Changing a nanobody against an aspartyl/asparaginyl beta-hydroxylase domain protein

The target is an aspartyl/asparaginyl beta-hydroxylase domain-containing protein from Alphaproteobacteria.

Target sequence: DPRTHYSTPIWMIWQQMLRPLMDGITAQYGYASCEYSKIMLARLSAGAVIDRHIDGAGSNLVTHKVHVPLQTNPGAVFYIDDEERHLEVGRAYEVNNIAPHGVQNTGDEDRIHLIFEFFDAAQ

Starting nanobody binder, numbered sequentially rather than by an antibody scheme: DVQLVESGGGSVQAGGSLRLSCAASGKTFRPYIAGWFRQAPGKEREGVAAGIFSTGTTYYADSVKGRFTVSLDNAENTVYLQMNSLKPEDTALYYCAAAAVDFDRDVYQPELDYWGQGTQVTVSS

Co-folded model of the target and the binder:
């Protein structure tokens, strides 16, 4: 049950500030009540690689995972189903966790994404 | 450990201005997201302003929009809150908080434990 997944007391405070950004991104899904179950900052250092993998089933397959690039460079590339994509600052991207994917950063600057997960909490 | 230190608080008459600063003591870190929170006596802590500094994106509570500005000095890794047109209802203990990341090979958790001790702002009518 995604309602039982929750973050630290600091997450409760940060949610107030980040909520307008996240709500703006998730409005297109049309859910009556979006709830946000996770938030993180993810860094991929210059020259680093995250090998191809499939995210596990986990405790909740109904959540959506969204990447919001905060800092990036042209060498930062996602590989999803043999397709390369560079995710750009100024956009938000839902990443399909159940497809094979990987990431590499051939650039000389770190790549930083805000990542959050959300779900429809309608009763 | 990194400790955030707020400064710039004080007493001011309604209509006045203050500029709060938030800097790290100890180890070097770079805040990608930072924000200001406040807590008035008998009330819950509330978010006031935040910035995602790599994109220039900022967020403000409705009660402070147009009066407060959050910013980052990249050279000093110092977060500011410029507070103009202050009102008695802005009286509160103001806290700085920041999210930063360390190196990770897979997926990082945000480091949201960086907090200041707070600086008091008192606005008299």
């Amino acid at each position: 049950d995604p309602r039982t997944h929750y973050s630290t007391p600091i997450w409760m405070i940060w949610q107030q500030m980040l909520r307008p950004l996240m709500d703006g991104i998730t409005a297109q899904y049309g859910y009556a009540s979006c709830e946000y179950s996770k938030i993180m900052l993810a860094r991929l250092s210059a020259g680093a690689v995250i090998d191809r993998h499939i995210d596990g089933a986990g405790s909740n397959l109904v959540t959506h995972k969204v990447h919001v690039p905060l800092q990036t460079n042209p060498g930062a590339v996602f590989y999803i189903d043999d397709e390369e994509r560079h995710l750009e600052v100024g956009r938000a991207y839902e990443v399909n966790n159940i497809a094979p994917h990987g990431v590499q950063n051939t650039g000389d600057e770190d790549r930083i994404h805000l990542i959050f997960e959300f779900f429809d909490a309608a009763q | 450990d990194v400790q955030l230190v707020e400064s710039g608080g004080g007493s001011v008459q309604a209509g006045g201005s203050l500029r709060l600063s938030c800097a790290a003591s100890g180890k070097t870190f770079r805040p990608y997201i930072a924000g200001w929170f406040r807590q008035a006596p008998g009330k819950e802590r509330e978010g006031v302003a935040a910035g995602i500094f790599s994109t220039g994106t900022t967020y403000y509570a409705d009660s402070v929009k147009g009066r407060f500005t959050v910013s980052l000095d990249n050279a000093e890794n110092t977060v500011y809150l410029q507070m103009n047109s202050l009102k008695p209802e802005d009286t509160a203990l103001y806290y700085c908080a920041a999210a930063a990341v360390d190196f990770d090979r897979d997926v990082y958790q945000p480091e949201l434990d960086y907090w200041g001790q707070g600086t008091q702002v008192t606005v008299s009518s």

All structures and binding effects here are computed predictions that only experiments could confirm.

1. Q: The starting binder is our template, meaning the best design so far. It has no reliable placement on the target, so its CDR3 residue Ala100 has no assignable contacts. Give a verdict on A100S: tighter, looser, or the same binding? A: About the same, by prediction. Ser100 only grazes target Leu41, so the added hydroxyl seems to offer little. The template stays.

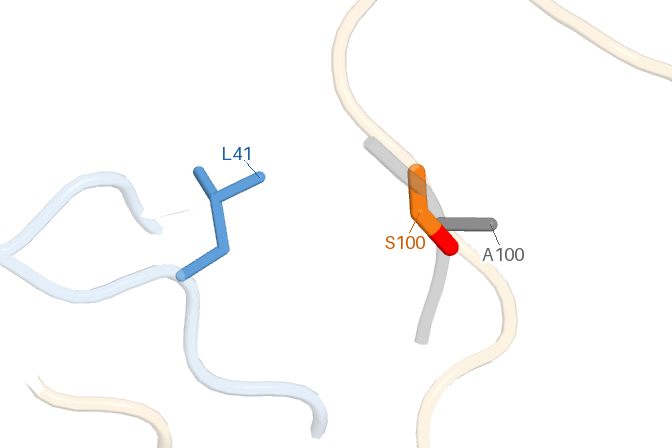
A100S beside target Leu41, with the old side chain gray, the new one orange and the target residue blue. Each close-up shows one of several predicted models, with close polar atoms joined by dashes; the description keeps to bonds found in a majority of the models.

2. Q: Suppose P110S were present, replacing a CDR3 proline whose contacts are likewise undefined. Would the nanobody become a poorer binder? A: No, it is predicted to be a better one. The backbone of Ser110 hydrogen-bonds to the backbone of target Leu41. Proline lacks an amide hydrogen and restricts the chain, so removing it plausibly permits this pairing. P110S enters the template.

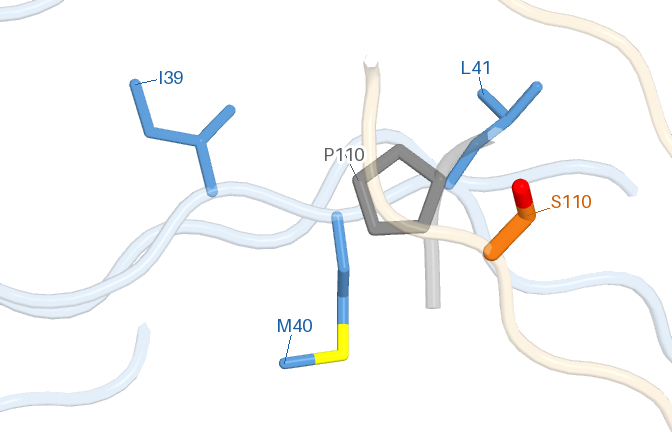
P110S with target Ile39, Met40 and Leu41.

3. Q: Binder Tyr59, in CDR2, rests against target Met17. How would Y59W change the interaction? A: It likely wouldn't change predicted binding. Trp59 also rests on Met17, suggesting that either ring serves. Elsewhere, binder Val101 gains contact with target Ile112, while binder Phe103 loses its packing against target Arg43. The template keeps Tyr59.

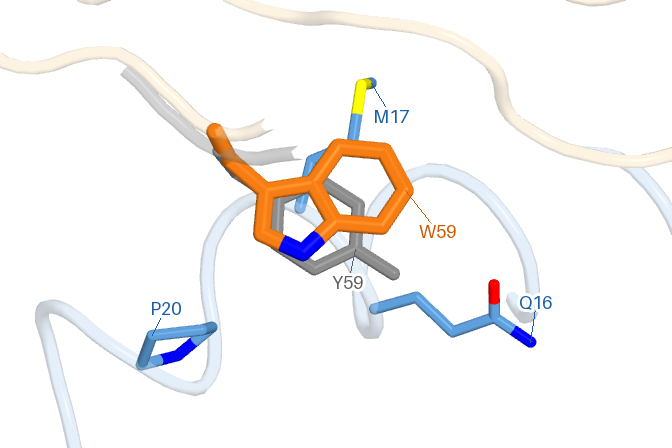
Y59W with target Gln16, Met17 and Pro20.

4. Q: Binder Phe103, in CDR3, lies against target Arg43. Is binding tighter, looser, or the same with F103L? A: Tighter, in the prediction. Yet Leu103 only brushes Arg43, and binder Tyr32 loses contact with target Gln71, so the contacts do not explain the gain. F103L is carried forward.

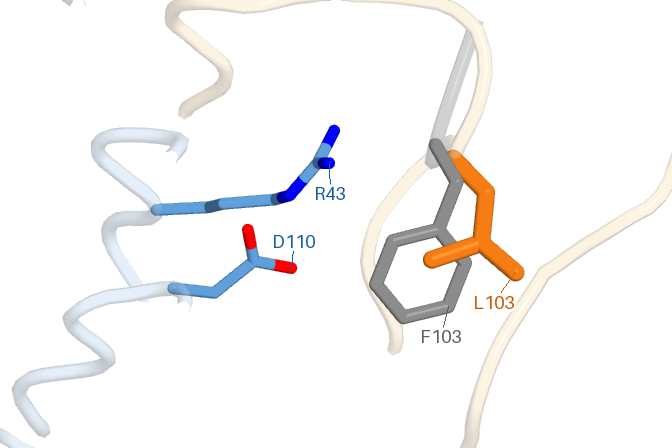
F103L with target Arg43 and Asp110.

5. Q: Binder Gly35 in CDR1 and Ala98 in CDR3 each lightly touch target Trp14. Suppose G35H+A98S were present. Would this be a poorer binder? A: Yes, it is predicted to be far poorer, with no reliable placement on the target. Histidine may crowd the space around Trp14, or serine may bury a hydroxyl unfavorably, but their effects cannot be separated. Neither is kept.

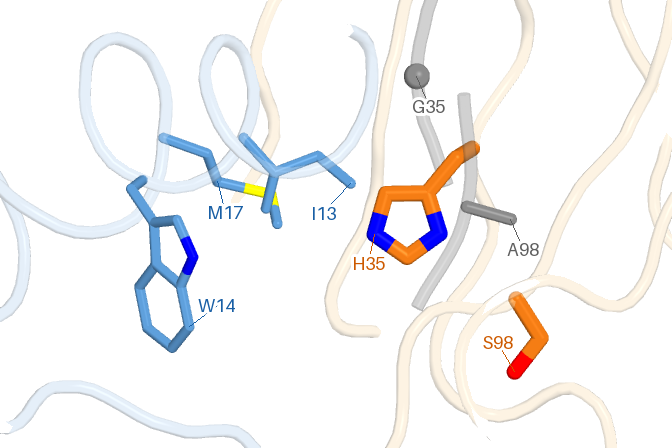
G35H+A98S with target Ile13, Trp14 and Met17.

6. Q: Binder Tyr59 contacts target Met17, and the backbone of binder Asp102, in CDR3, hydrogen-bonds to target Arg43. How would Y59F+D102Y change the interaction? A: It is expected to weaken it. Phe59 reaches target Met17, Leu18 and Leu21, and Tyr102 keeps the backbone bond. Target Trp14 gains packing from binder Ala50 but loses its hydrogen bond to the backbone of binder Leu112. That loss, or the removal of a negative charge near Arg43, may outweigh the added packing. The template stands.

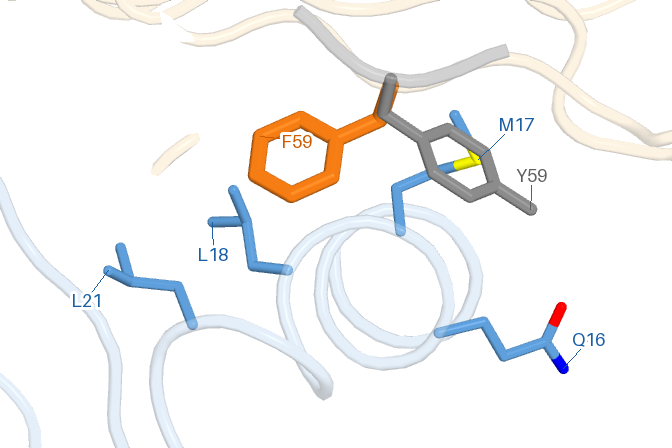
Y59F with target Gln16, Met17, Leu18 and Leu21.

7. Q: Binder Tyr32, in CDR1, packs against target Leu41 and Ile112. In CDR3, Val101 meets target Leu41 and Arg43, and Asp102 bonds to that arginine through its backbone. What is your verdict on Y32N+V101I+D102L: tighter, looser, or the same? A: Far looser, by prediction, and no dependable complex emerges. Polar asparagine may cover the hydrophobic strand residues poorly, and the other changes may disturb CDR3, but none can be blamed alone. All are dropped.

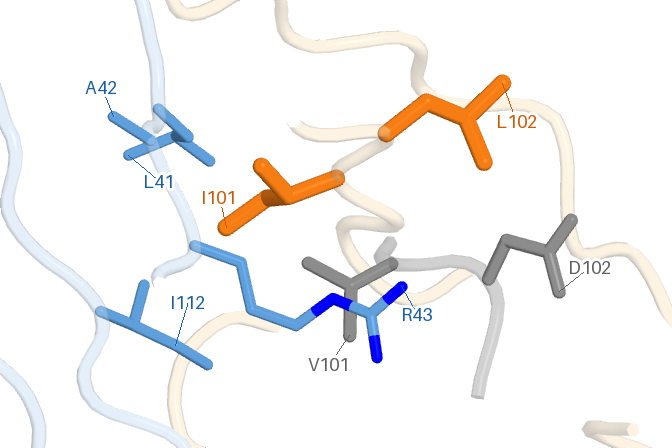
V101I+D102L with target Leu41, Ala42, Arg43 and Ile112.

8. Q: In CDR3, Ser110 pairs with the backbone of target Leu41. Binder Leu112 packs against target Trp14 and Ile39, and its backbone hydrogen-bonds to that tryptophan. Suppose S110V+L112W were present. Would binding suffer? A: Yes, the predicted loss is large, and the binder has no trustworthy position. Both changes add bulk where CDR3 meets the target closely, so crowding by either is plausible. The template is unchanged.

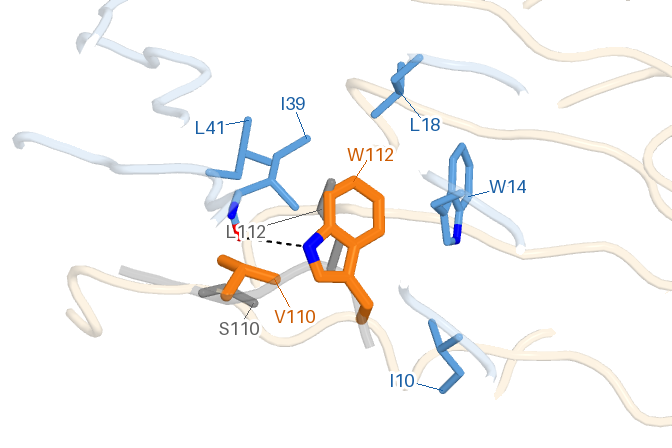
S110V+L112W with target Ile10, Trp14, Leu18, Ile39 and Leu41.

9. Q: Binder Tyr32 covers target Leu41 and Ile112. How would Y32V change the interaction? A: It would likely leave predicted binding as it is. Val32 retains Leu41 but not Ile112, and binder Val101 loses its packing against Leu41. The aromatic ring appears dispensable when a smaller hydrophobic group takes its place. The change is not adopted here.

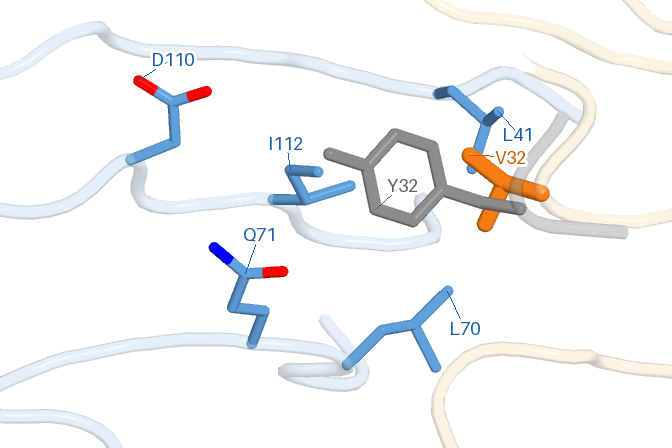
Y32V with target Leu41, Leu70, Gln71, Asp110 and Ile112.

10. Q: Binder Glu111, in CDR3, only skims target Lys38, Ile39 and Met40. Give a verdict on E111A: tighter, looser, or the same? A: Looser, as computed. Ala111 makes no lasting target contact. Binder Tyr32 gains target Gln71, but binder Ala99 and Val101 lose target Leu41, and binder Asp106 loses its backbone pairing with target Ser45. In this template, the glutamate may help position CDR3, perhaps through attraction to Lys38. The design is set aside.

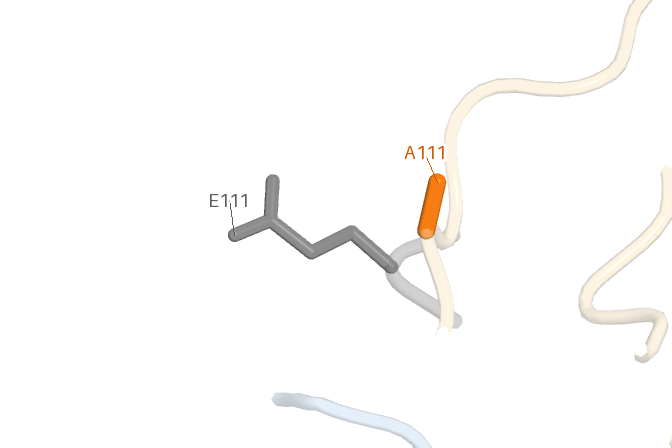
E111A, with the old binder overlaid on the new pose and no target residue near enough to draw.

11. Q: Binder Ala50, in CDR2, touches target Met17, and binder Ala99, in CDR3, touches target Leu41. Suppose A50V+A99L were present. Would this be a poorer binder? A: No, a better one is predicted. Both new residues keep those partners and also reach target Trp14, probably filling space around its ring. Binder Asp113 gains a hydrogen bond to Trp14 as binder Leu112 loses its bond and packing there, and binder Tyr59 shifts from target Met17 to Pro20. Both changes join the template, their separate contributions unknown.

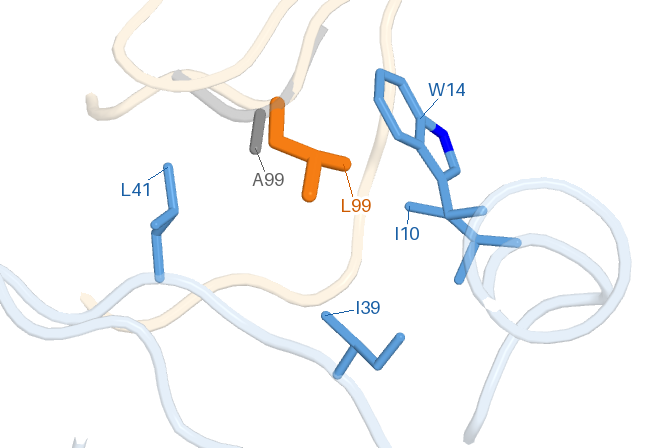
A99L with target Ile10, Trp14, Ile39 and Leu41.

12. Q: Binder Val50 sits against target Trp14 and Met17. Binder Asp113, in CDR3, contacts target Ile10 and Trp14 and hydrogen-bonds to the latter. How would V50A+D113L change the interaction? A: It would weaken it, according to the prediction. Ala50 retains only Met17, and Leu113 scarcely reaches Ile10. Binder Phe37 also loses Trp14, and binder Trp115 loses target Ile13. Stripping packing and a polar partner from Trp14 is the likely cost, though neither change is isolated. The template keeps Val50 and Asp113.

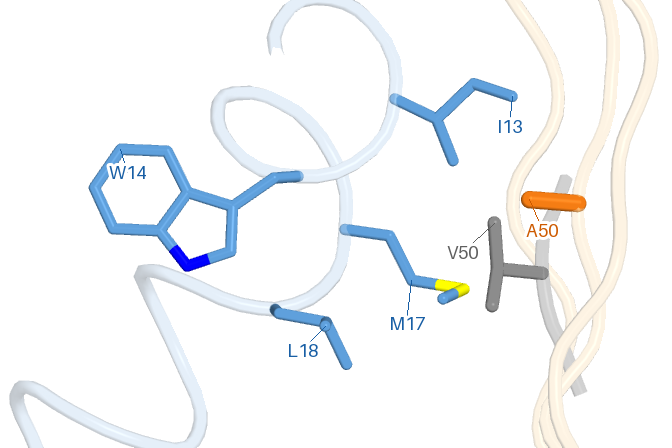
V50A with target Ile13, Trp14, Met17 and Leu18.

13. Q: Binder Asp104, in CDR3, makes only glancing contact with target Arg43. Is binding tighter, looser, or the same with D104L? A: Looser, by prediction. Leu104 touches Arg43 just as lightly, and binder Ile33 gains target Leu18, so the contacts offer no clear explanation. Aspartate may suit the nearby positive charge or help shape the loop. Asp104 stays.

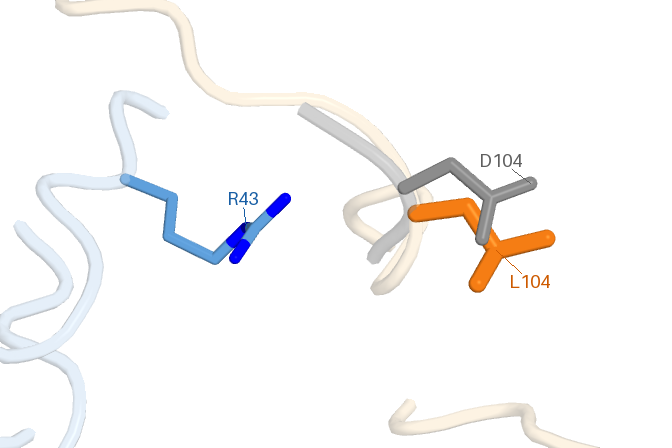
D104L with target Arg43.

14. Q: Binder Ala97, at the base of CDR3, lies against target Trp14. Suppose A97R were present. Would this be a poorer binder? A: Yes, it is computed to be poorer. Arg97 contacts target Ile13 and Trp14, and binder Val50 gains target Leu18, but binder Asp113 loses its hydrogen bond to Trp14. A long polar side chain may upset the fit against this hydrophobic helix face. Ala97 stays.

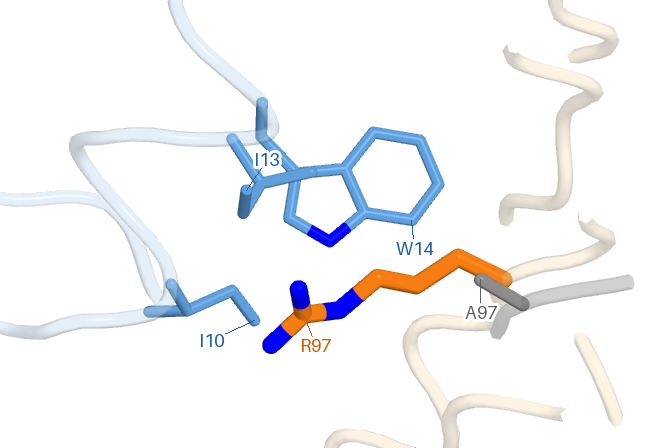
A97R with target Ile10, Ile13 and Trp14.

15. Q: Binder Tyr32 now contacts target Ile112, and binder Gln109, in CDR3, contacts target Met40 and Ala42. Binder Glu111 packs against target Lys38 and Met40 and hydrogen-bonds to the backbone and side chain of target Ser7. How would Y32V+Q109E+E111A change the interaction? A: It is predicted to strengthen it. Val32 covers target Leu41 and Ile112, Glu109 keeps the glutamine's partners, and Ala111 just brushes target Ile39 and Met40. Binder Asp106 gains target Ala48. On an earlier template, Y32V alone is neutral and E111A alone is unfavorable. Glu109 may make up for the lost charge, or the newer template may respond differently, so no single change earns the credit. All are carried forward.

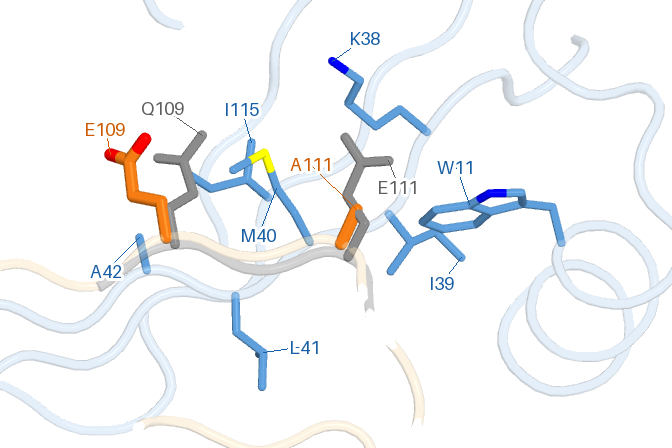
Q109E+E111A with target Trp11, Lys38, Ile39, Met40, Leu41 and Ala42.

16. Q: Binder Ala97 touches target Trp14, and binder Tyr108, in CDR3, pairs backbone to backbone with target Arg43. Give a verdict on A97Q+Y108F: tighter, looser, or the same? A: Far looser, in the prediction. Gln97 still meets Trp14, but Phe108 loses the pairing and only grazes target Leu41, Ala42 and Arg43. Binder Asp106 loses its backbone bonds to target Ser45 and binder Glu109 loses Ala42, although binder Ser54 gains packing against target Leu70. Either added bulk at 97 or the missing hydroxyl at 108 could unseat CDR3. Neither change is kept.

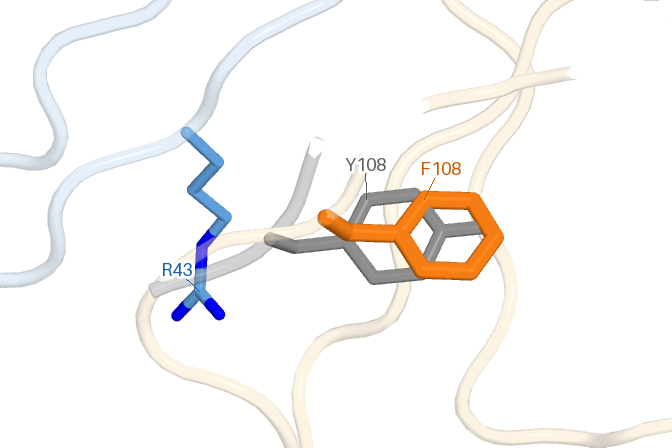
Y108F with target Arg43.

The best design is design 15, which carries Y32V+A50V+A99L+F103L+Q109E+P110S+E111A. It has a confidently modelled interface and is predicted to bind far better than the start.

Final sequence: DVQLVESGGGSVQAGGSLRLSCAASGKTFRPVIAGWFRQAPGKEREGVAVGIFSTGTTYYADSVKGRFTVSLDNAENTVYLQMNSLKPEDTALYYCAALAVDLDRDVYESALDYWGQGTQVTVSS

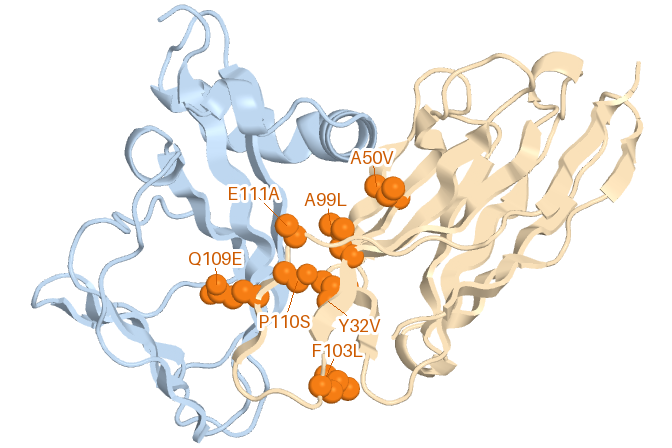
The whole final complex, with the target pale blue, the binder pale orange and side chains that differ from the start as orange spheres.

The predictions favor a binder that surrounds Trp14 on the target's helix with well-fitted hydrophobic side chains. Binder Ile33, Phe37, Val50, Ala97 and Leu99 supply these, Asp113 adds a hydrogen bond, and an aromatic residue at 59 rests farther along the helical surface. On the target's strands, Leu41 and Ile112 suit modest hydrophobic partners such as binder Val32 and Val101.

They also favor a CDR3 whose backbone pairs with the target: binder Ser110 with Leu41, Tyr108 with Arg43, and Asp106 with Ser45. In that binder loop, serine is preferred to proline at 110, leucine to phenylalanine at 103, and aspartate to leucine at 104. Alanine at 111 is favored only in the later combination with Val32 and Glu109.

The predictions argue against arginine at binder position 97. Less certainly, because these changes come in groups, they discourage glutamine there, added bulk at 35, 110 or 112, asparagine at 32, and replacing Asp102, Tyr108 or Asp113. Extra packing is a poor guide to predicted binding when it comes with the loss of hydrogen bonds to target Trp14 or along the paired backbones.